# Side-chain replacements in a minibinder against Alteromonas cytochrome C

This site on cytochrome C from Alteromonas mixes nonpolar side chains with charged ones, many of them arginines. A binder must cover the greasy surface without stranding those charges away from water. Here a 72-residue minibinder meets it with two helices and a loop at its tail. Every structure and outcome below is computed, and none is measured.

Target sequence: MIAALCLVLLSGLAQAADTRMAIDLNEEQKGFVLGHMRDMLEALTDAQQLLLAGDRDELQSRITRLQSHEQASRPKGMGQQIPPAFRAMAQSMRPHWQAIKNPATPESEVRQHMVDLMRVCNACHRTFAVQ

Starting binder: PSPEELELMRAMRNVQRNIADAKRDGGDSEEAQAAIRMLRISYRELKKALEAYKAGNGPSDDDDDASFFFGQ

Here is the predicted structure of the unmutated complex.
Amino acid sequence: MIAALCLVLLSGLAQAADTRMAIDLNEEQKGFVLGHMRDMLEALTDAQQLLLAGDRDELQSRITRLQSHEQASRPKGMGQQIPPAFRAMAQSMRPHWQAIKNPATPESEVRQHMVDLMRVCNACHRTFAVQ
Amino acid sequence: PSPEELELMRAMRNVQRNIADAKRDGGDSEEAQAAIRMLRISYRELKKALEAYKAGNGPSDDDDDASFFFGQ
């Protein structure tokens, strides 16, 4: 009993309160954002495989399908509901996606854009909490 | 300042606070430094957006029917 309590107290020192900025969305909007995050992760996985295979035309098509799916599934009013800070972070991903999609982008630059894109994802996840 | 500018300033203050907390709680640990690097990315993008709003060129929502993340 006493030893277990001491271990709980010691481990509790590493636990921080969630200080991320809350983003309040309705259920439809939350489902879209969370679903699109999964869709982007899947697309990045496919894009890495296609880049390794040298298939730049299919890479372009794959990212185009991701873009079309987002546009088709985005709830009306989503843009006005998103706070300016979250929108700014989301929009900062645009040049990375465009460079990855473009068959003319040299392979080494595509790999760097994939890294930078994932850094934006991680930065956003450390800054905001979708509720 | 506009409501958009005030919200960006609030977000930037929250990020600065979280950076300070990470330094205080984690010091030079790899976990704390990784968190700080990510939070600095957020600060930079939010600052760019704030400067754009102050100049009258704030980011748009790209209309309701446009792709939000890709800008089509």

Each step modifies the best design so far, and replacements carry forward only where stated.

## L to K at position 46, F to I at position 70

Binder L46 rests on target A85, and F70 lies among target H36, L66, Q67, E70 and W97. The variant is a far poorer predicted binder. The model cannot place it reliably, perhaps because lysine brings charge to a nonpolar contact, though isoleucine may also fit badly.

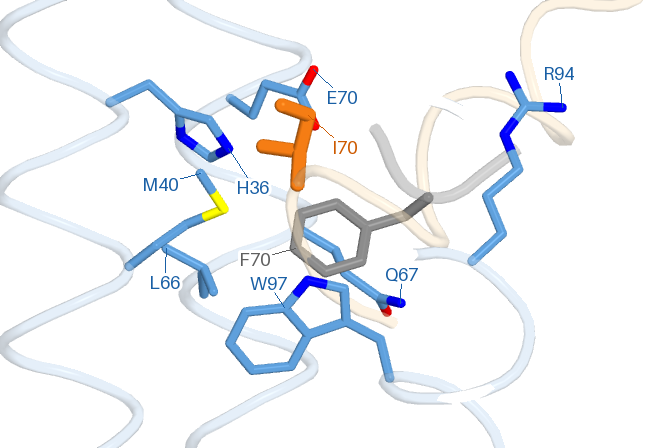
F to I at position 70, overlaid on the earlier pose, with the old side chain gray, the new orange, and target residues including H36 and W97 blue. Here and below, any dashes link polar atoms that lie close in one sampled model; some don't hold up in repeat predictions, and the text doesn't count them.

## E to I at position 45, D to S at position 61

Binder E45 lies against target M89 and S92, and D61 against target Q80. This pair outperforms the start in silico and carries forward. I45 additionally reaches target V120, while S61 only grazes the target. A nonpolar residue plausibly suits methionine and valine better than glutamate does, but neither replacement is tested alone.

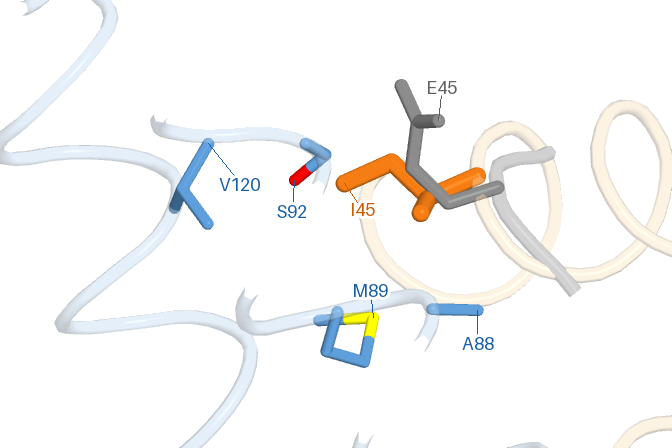
E to I at position 45, with target M89, S92 and V120.

## I to Y at position 45, Q to T at position 72

Binder I45 covers target M89, S92 and V120, while Q72 hydrogen-bonds to target Q67 and R94. By the model, binding becomes less likely. Y45 keeps the same partners, and T72 adds target H36, M40, L66 and W97. Binder F69 leaves target F86 and A90, so rearrangement of the tail may be the cost.

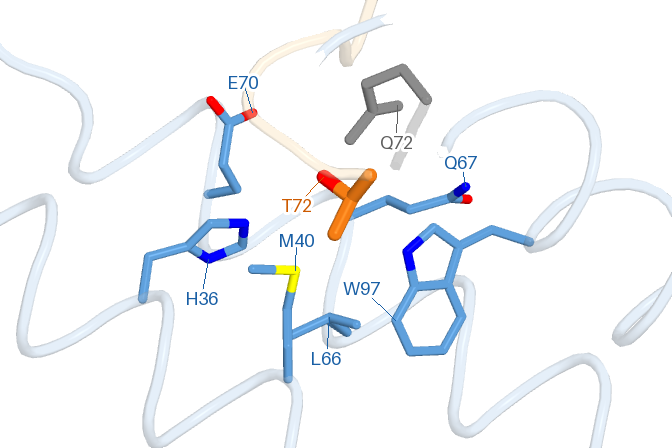
Q to T at position 72 near target H36 and W97, with the old binder overlaid on the new pose.

## A to S at position 11, L to A at position 39

Binder A11 touches target M21, and L39 leans on target R126. The result underperforms in silico. S11 still meets M21, but A39 has no stable contact, and binder A35 also loses R126. Either reduced packing or a hydroxyl beside methionine could be responsible.

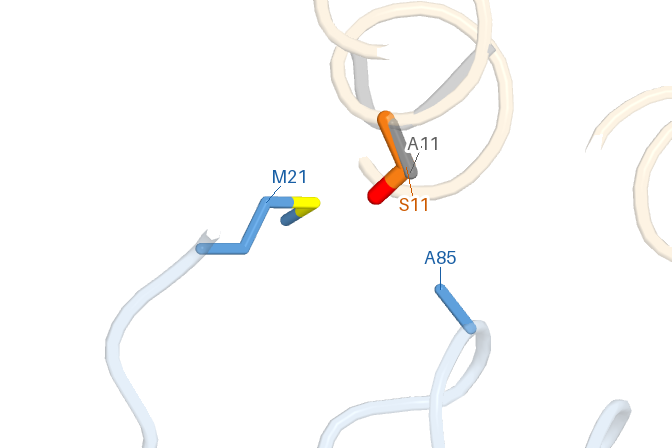
A to S at position 11, with target M21 and A85.

## L to R at position 46, F to H at position 70

In the best design so far, L46 contacts target A85 and M89, and F70 contacts target H36, M40 and E70. The model finds this variant far less likely to bind. No dependable placement emerges, suggesting that at least one of these positions needs a nonpolar side chain.

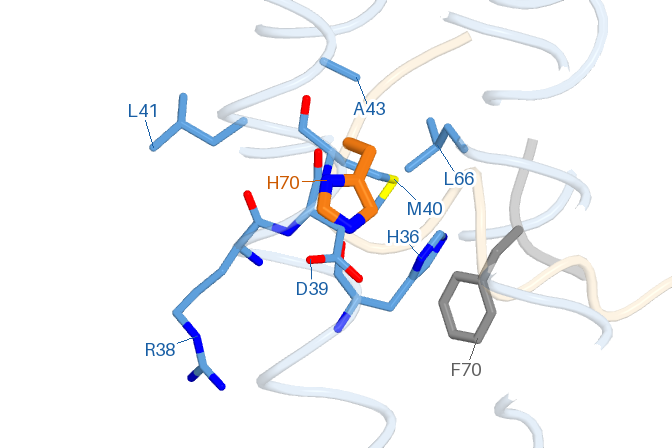
F to H at position 70, overlaid on the earlier pose near target H36, M40 and L66.

## N to L at position 14, I to Y at position 41

Binder N14 hydrogen-bonds to the backbone of target T19 and touches M21, while I41 meets target R119 and A123. These replacements give a poorer predicted binder. L14 retains M21 but cannot make the hydrogen bond. Y41 reaches target V120 as binder I45 loses it, so crowding may also contribute.

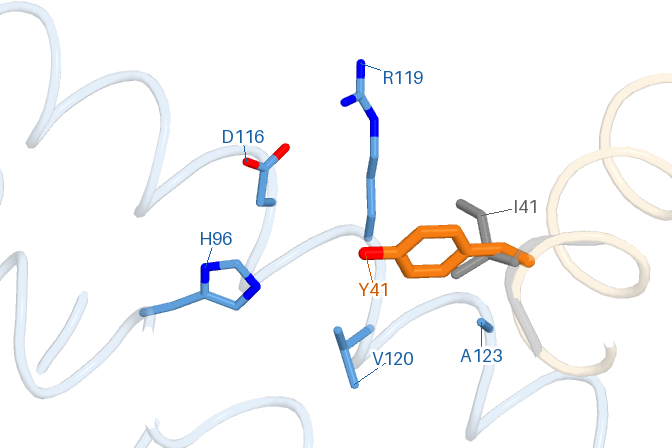
I to Y at position 41, with target R119, V120 and A123.

## I to F at position 45, F to D at position 68

Binder I45 sits on target M89, S92 and V120, and F68 only brushes target Q91 and R94. In silico, the variant underperforms by a wide margin. F45 keeps those partners and the D68 backbone bonds to Q91, but both binder helices lose contacts. Extra bulk at 45 or another charge in the acidic tail may disturb the fit.

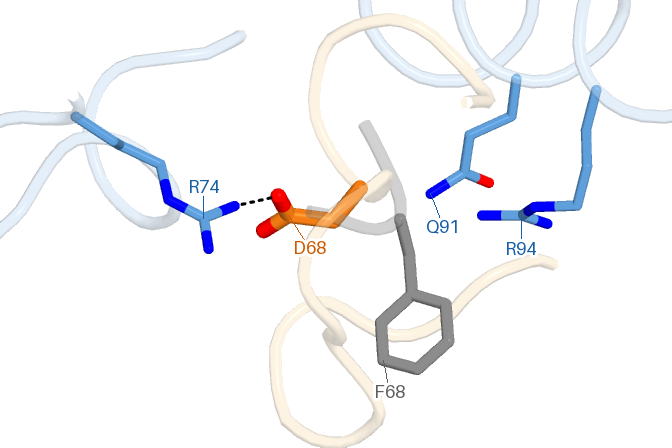
F to D at position 68, with target R74, Q91 and R94.

## M to D at position 38, F to M at position 70

Binder M38 contacts target N122, A123 and R126, while F70 contacts target H36, M40 and E70. The variant is a better predicted binder, and both replacements are kept. D38 adds a salt bridge to R126. M70 settles against target L66, Q67 and W97, and binder F68 gains target F86. Charge pairing and a better-seated tail could each help.

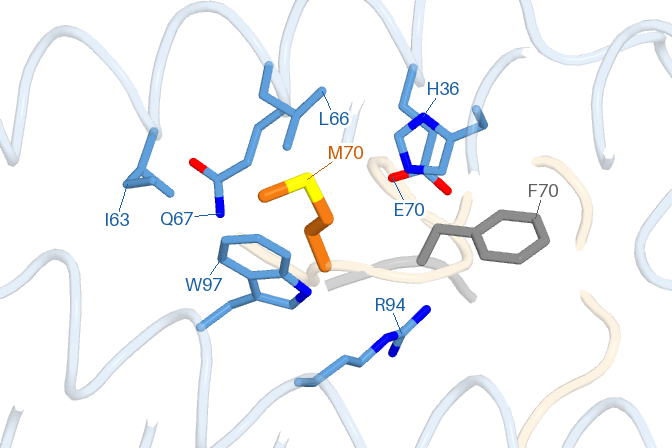
F to M at position 70, with target L66, Q67 and W97.

## Y to F at position 53, F to L at position 68

Binder Y53 skims target P84 and R87, and F68 now lies against target I82, F86, R87 and A90. Predicted binding is about the same. F53 makes no lasting contact. L68 keeps I82, A90 and backbone hydrogen bonds to target E70 and R94, suggesting that the ring is dispensable.

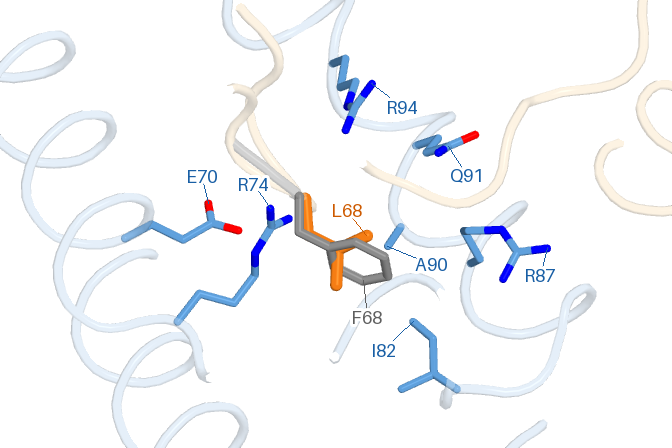
F to L at position 68, with target I82, R87 and A90.

## S to A at position 42, F to L at position 68

Binder S42 touches target M89 and hydrogen-bonds to A123 and T127, while F68 covers target I82, F86, R87 and A90. The variant performs comparably in silico. A42 retains only M89, and L68 loses F86. The serine's hydrogen bonds may add little, perhaps because they merely replace bonds to water.

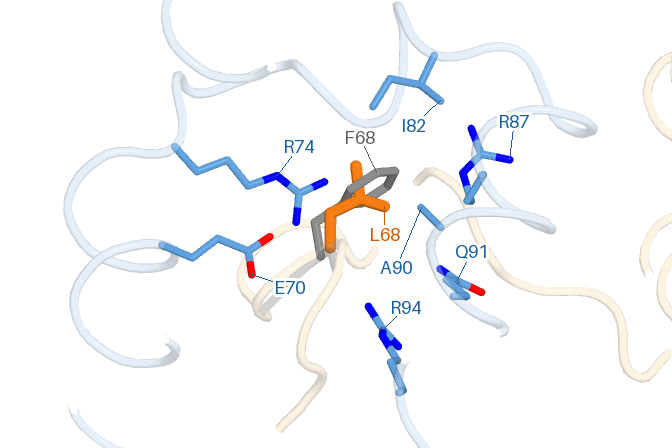
F to L at position 68, with target E70, A90 and R94.

## R to E at position 37, I to Q at position 41

Binder R37 sits near the like charge of target R119, and I41 touches R119 and A123. By the model, binding is about as likely as before. E37 hardly reaches R119, and Q41 keeps only A123. Relief of repulsion may offset lost packing, or both may matter little.

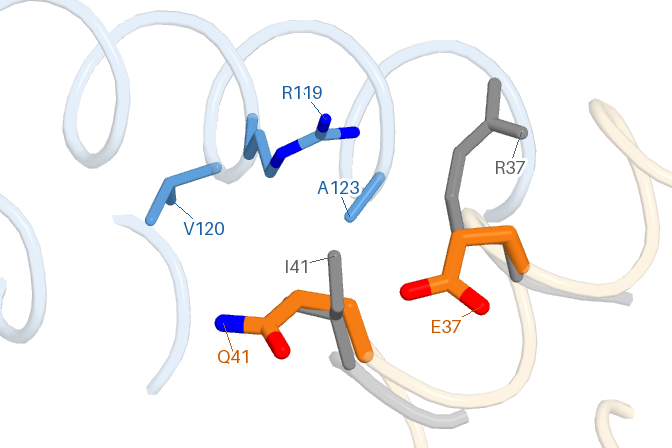
R to E at position 37 and I to Q at position 41, with target R119 and A123.

## A to K at position 35, I to V at position 41

Binder A35 adjoins target R126, while I41 spans target R119 and A123. The prediction is essentially unchanged. K35 still meets R126, and the shorter V41 loses R119, again suggesting that this contact contributes little.

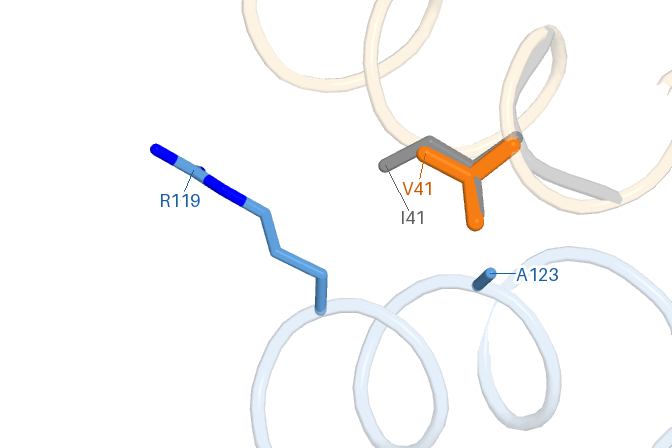
I to V at position 41, with target R119 and A123.

## E to N at position 7, F to L at position 68

Binder E7 touches target P84 and hydrogen-bonds to the A85 backbone, while F68 contacts target I82, F86, R87 and A90. This variant is more likely to bind, by the model, and becomes the best design so far. N7 preserves the glutamate's contacts, and L68 keeps A90 and its backbone bonds. Because L68 brings no gain in earlier pairings, removing the charge at 7 is a plausible cause, though the contacts do not explain the improvement.

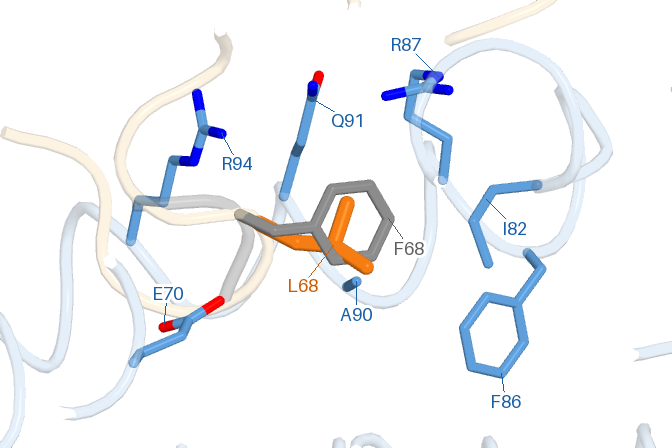
F to L at position 68, with target I82, F86 and A90.

## A to K at position 35, S to P at position 61

Binder A35 meets target R126, and S61 lightly brushes target G79, Q80 and R87. The replacements make little difference in silico. K35 retains R126, and P61 sits more closely against Q80 and R87, apparently without net benefit.

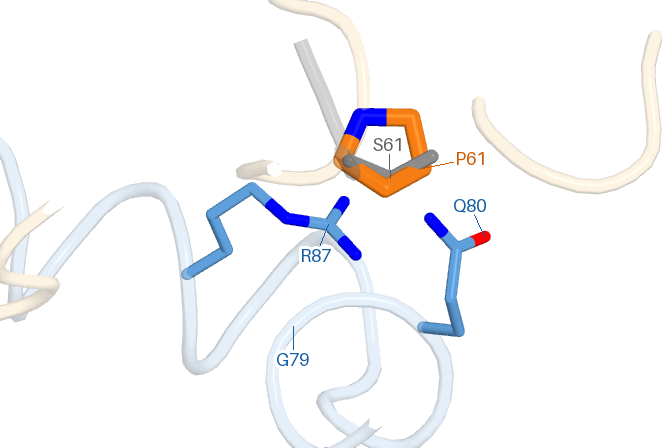
S to P at position 61, with target G79, Q80 and R87.

## E to Q at position 4, S to P at position 61

Binder E4 rests on target P84, while S61 skirts target G79, Q80 and R87. The variant is a similar predicted binder. Q4 keeps P84, and P61 makes only glancing contact this time. The charge at position 4 seems unnecessary.

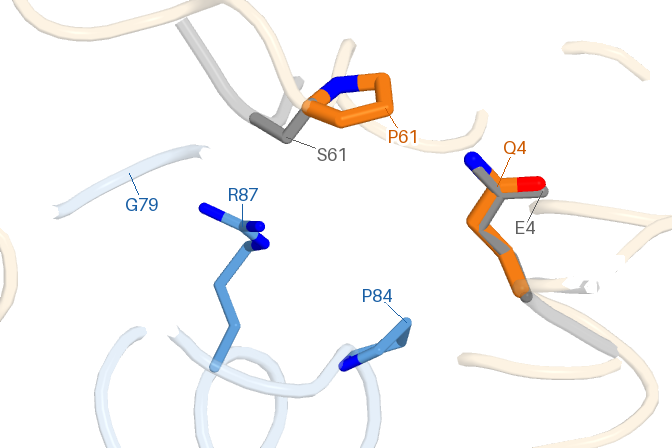
E to Q at position 4 and S to P at position 61, with target G79, P84 and R87.

## A to K at position 35, A to L at position 52

Binder A35 borders target R126, whereas A52 has no consistent target partner. Modelled binding stays about level. K35 keeps its contact and L52 gains none, so both positions probably have room to spare.

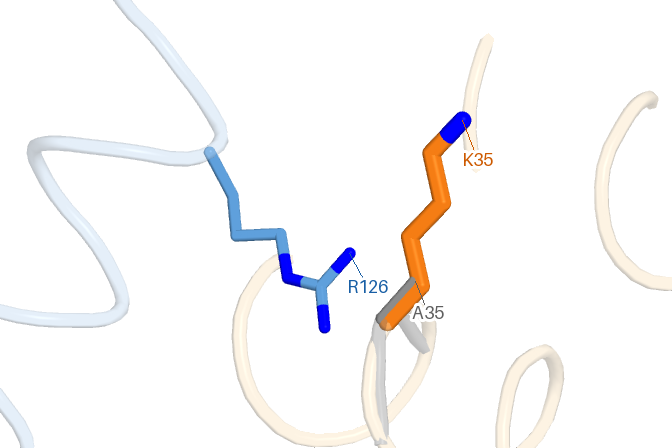
A to K at position 35, with target R126.

## N to F at position 7, L to I at position 46

Binder N7 touches target P84 and bonds to the A85 backbone, while L46 covers target A85 and M89. The pair underperforms in silico. F7 spreads over target M21, P83, P84 and A85 but gives up the hydrogen bond, and I46 loses M89. Either loss may outweigh the added packing.

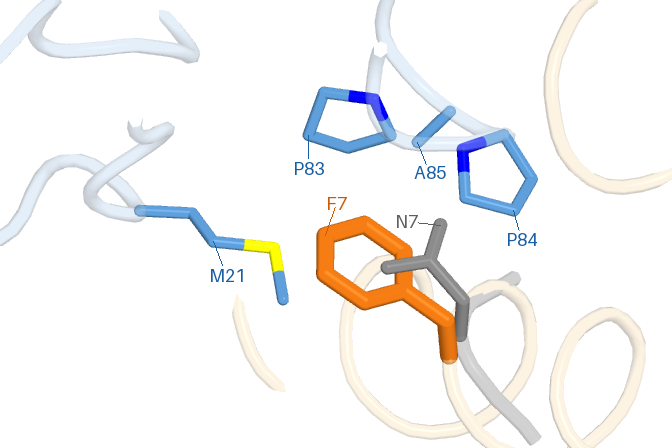
N to F at position 7, with target M21, P83, P84 and A85.

## L to E at position 39, L to K at position 68

Binder L39 lies along target R126, while L68 touches target A90 and bonds through its backbone to E70 and R94. A poorer predicted binder results. E39 gains a hydrogen bond to target T127, but K68 merely touches R94, and binder S67 also loses its hydrogen bonds. Lysine beside arginine may unsettle the tail, although E39 could share the cost.

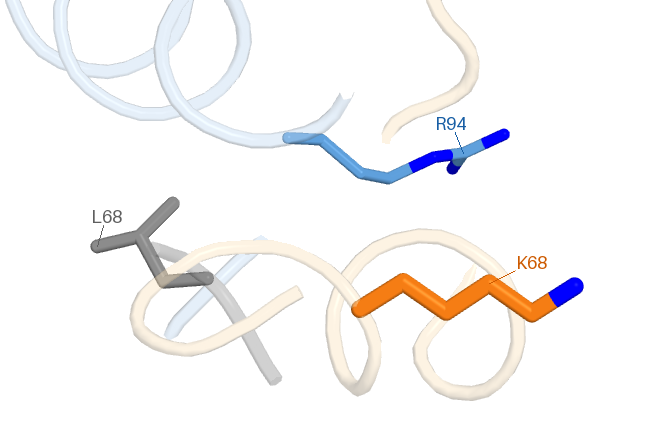
L to K at position 68 near target R94, with the old binder overlaid on the new pose.

## The resulting design and what the predictions favor

The best design overall combines E to N at position 7, M to D at 38, E to I at 45, D to S at 61, F to L at 68 and F to M at 70. It is a far better predicted binder than the start, with a confidently modelled interface.

Final binder: PSPEELNLMRAMRNVQRNIADAKRDGGDSEEAQAAIRDLRISYRILKKALEAYKAGNGPSSDDDDASLFMGQ

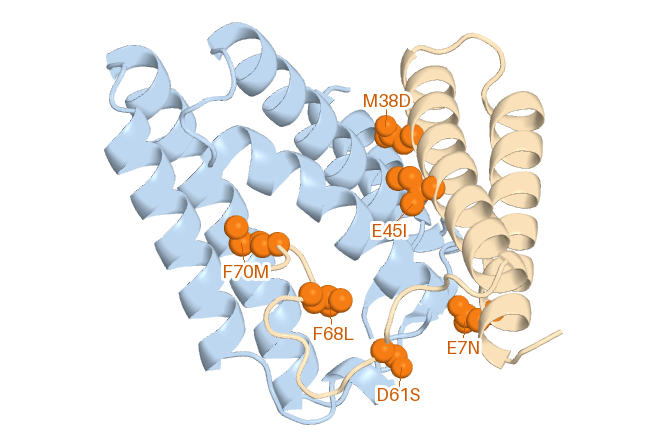
The final complex, with the target pale blue, the binder pale orange and side chains that differ from the start as orange spheres.

Since replacements come in pairs, individual preferences remain inferences. On the binder's first helix, the predictions favor asparagines at 7 and 14 that bond to the target backbone, with alanine at 11 against target M21. On the second, they favor aspartate at 38 and leucine at 39 beside target R126, and aliphatic I45 and L46 over target M89. In the tail, they favor nonpolar residues at 68 to 70, held by backbone hydrogen bonds, with M70 against target L66 and W97.

Binder positions 4, 35, 37, 42, 52, 53 and 61 tolerate the replacements tried. The predictions argue against positive charge at 46, either charge at 68, isoleucine or histidine at 70, and aromatic rings at 7, 41 or 45, even where a ring adds contacts.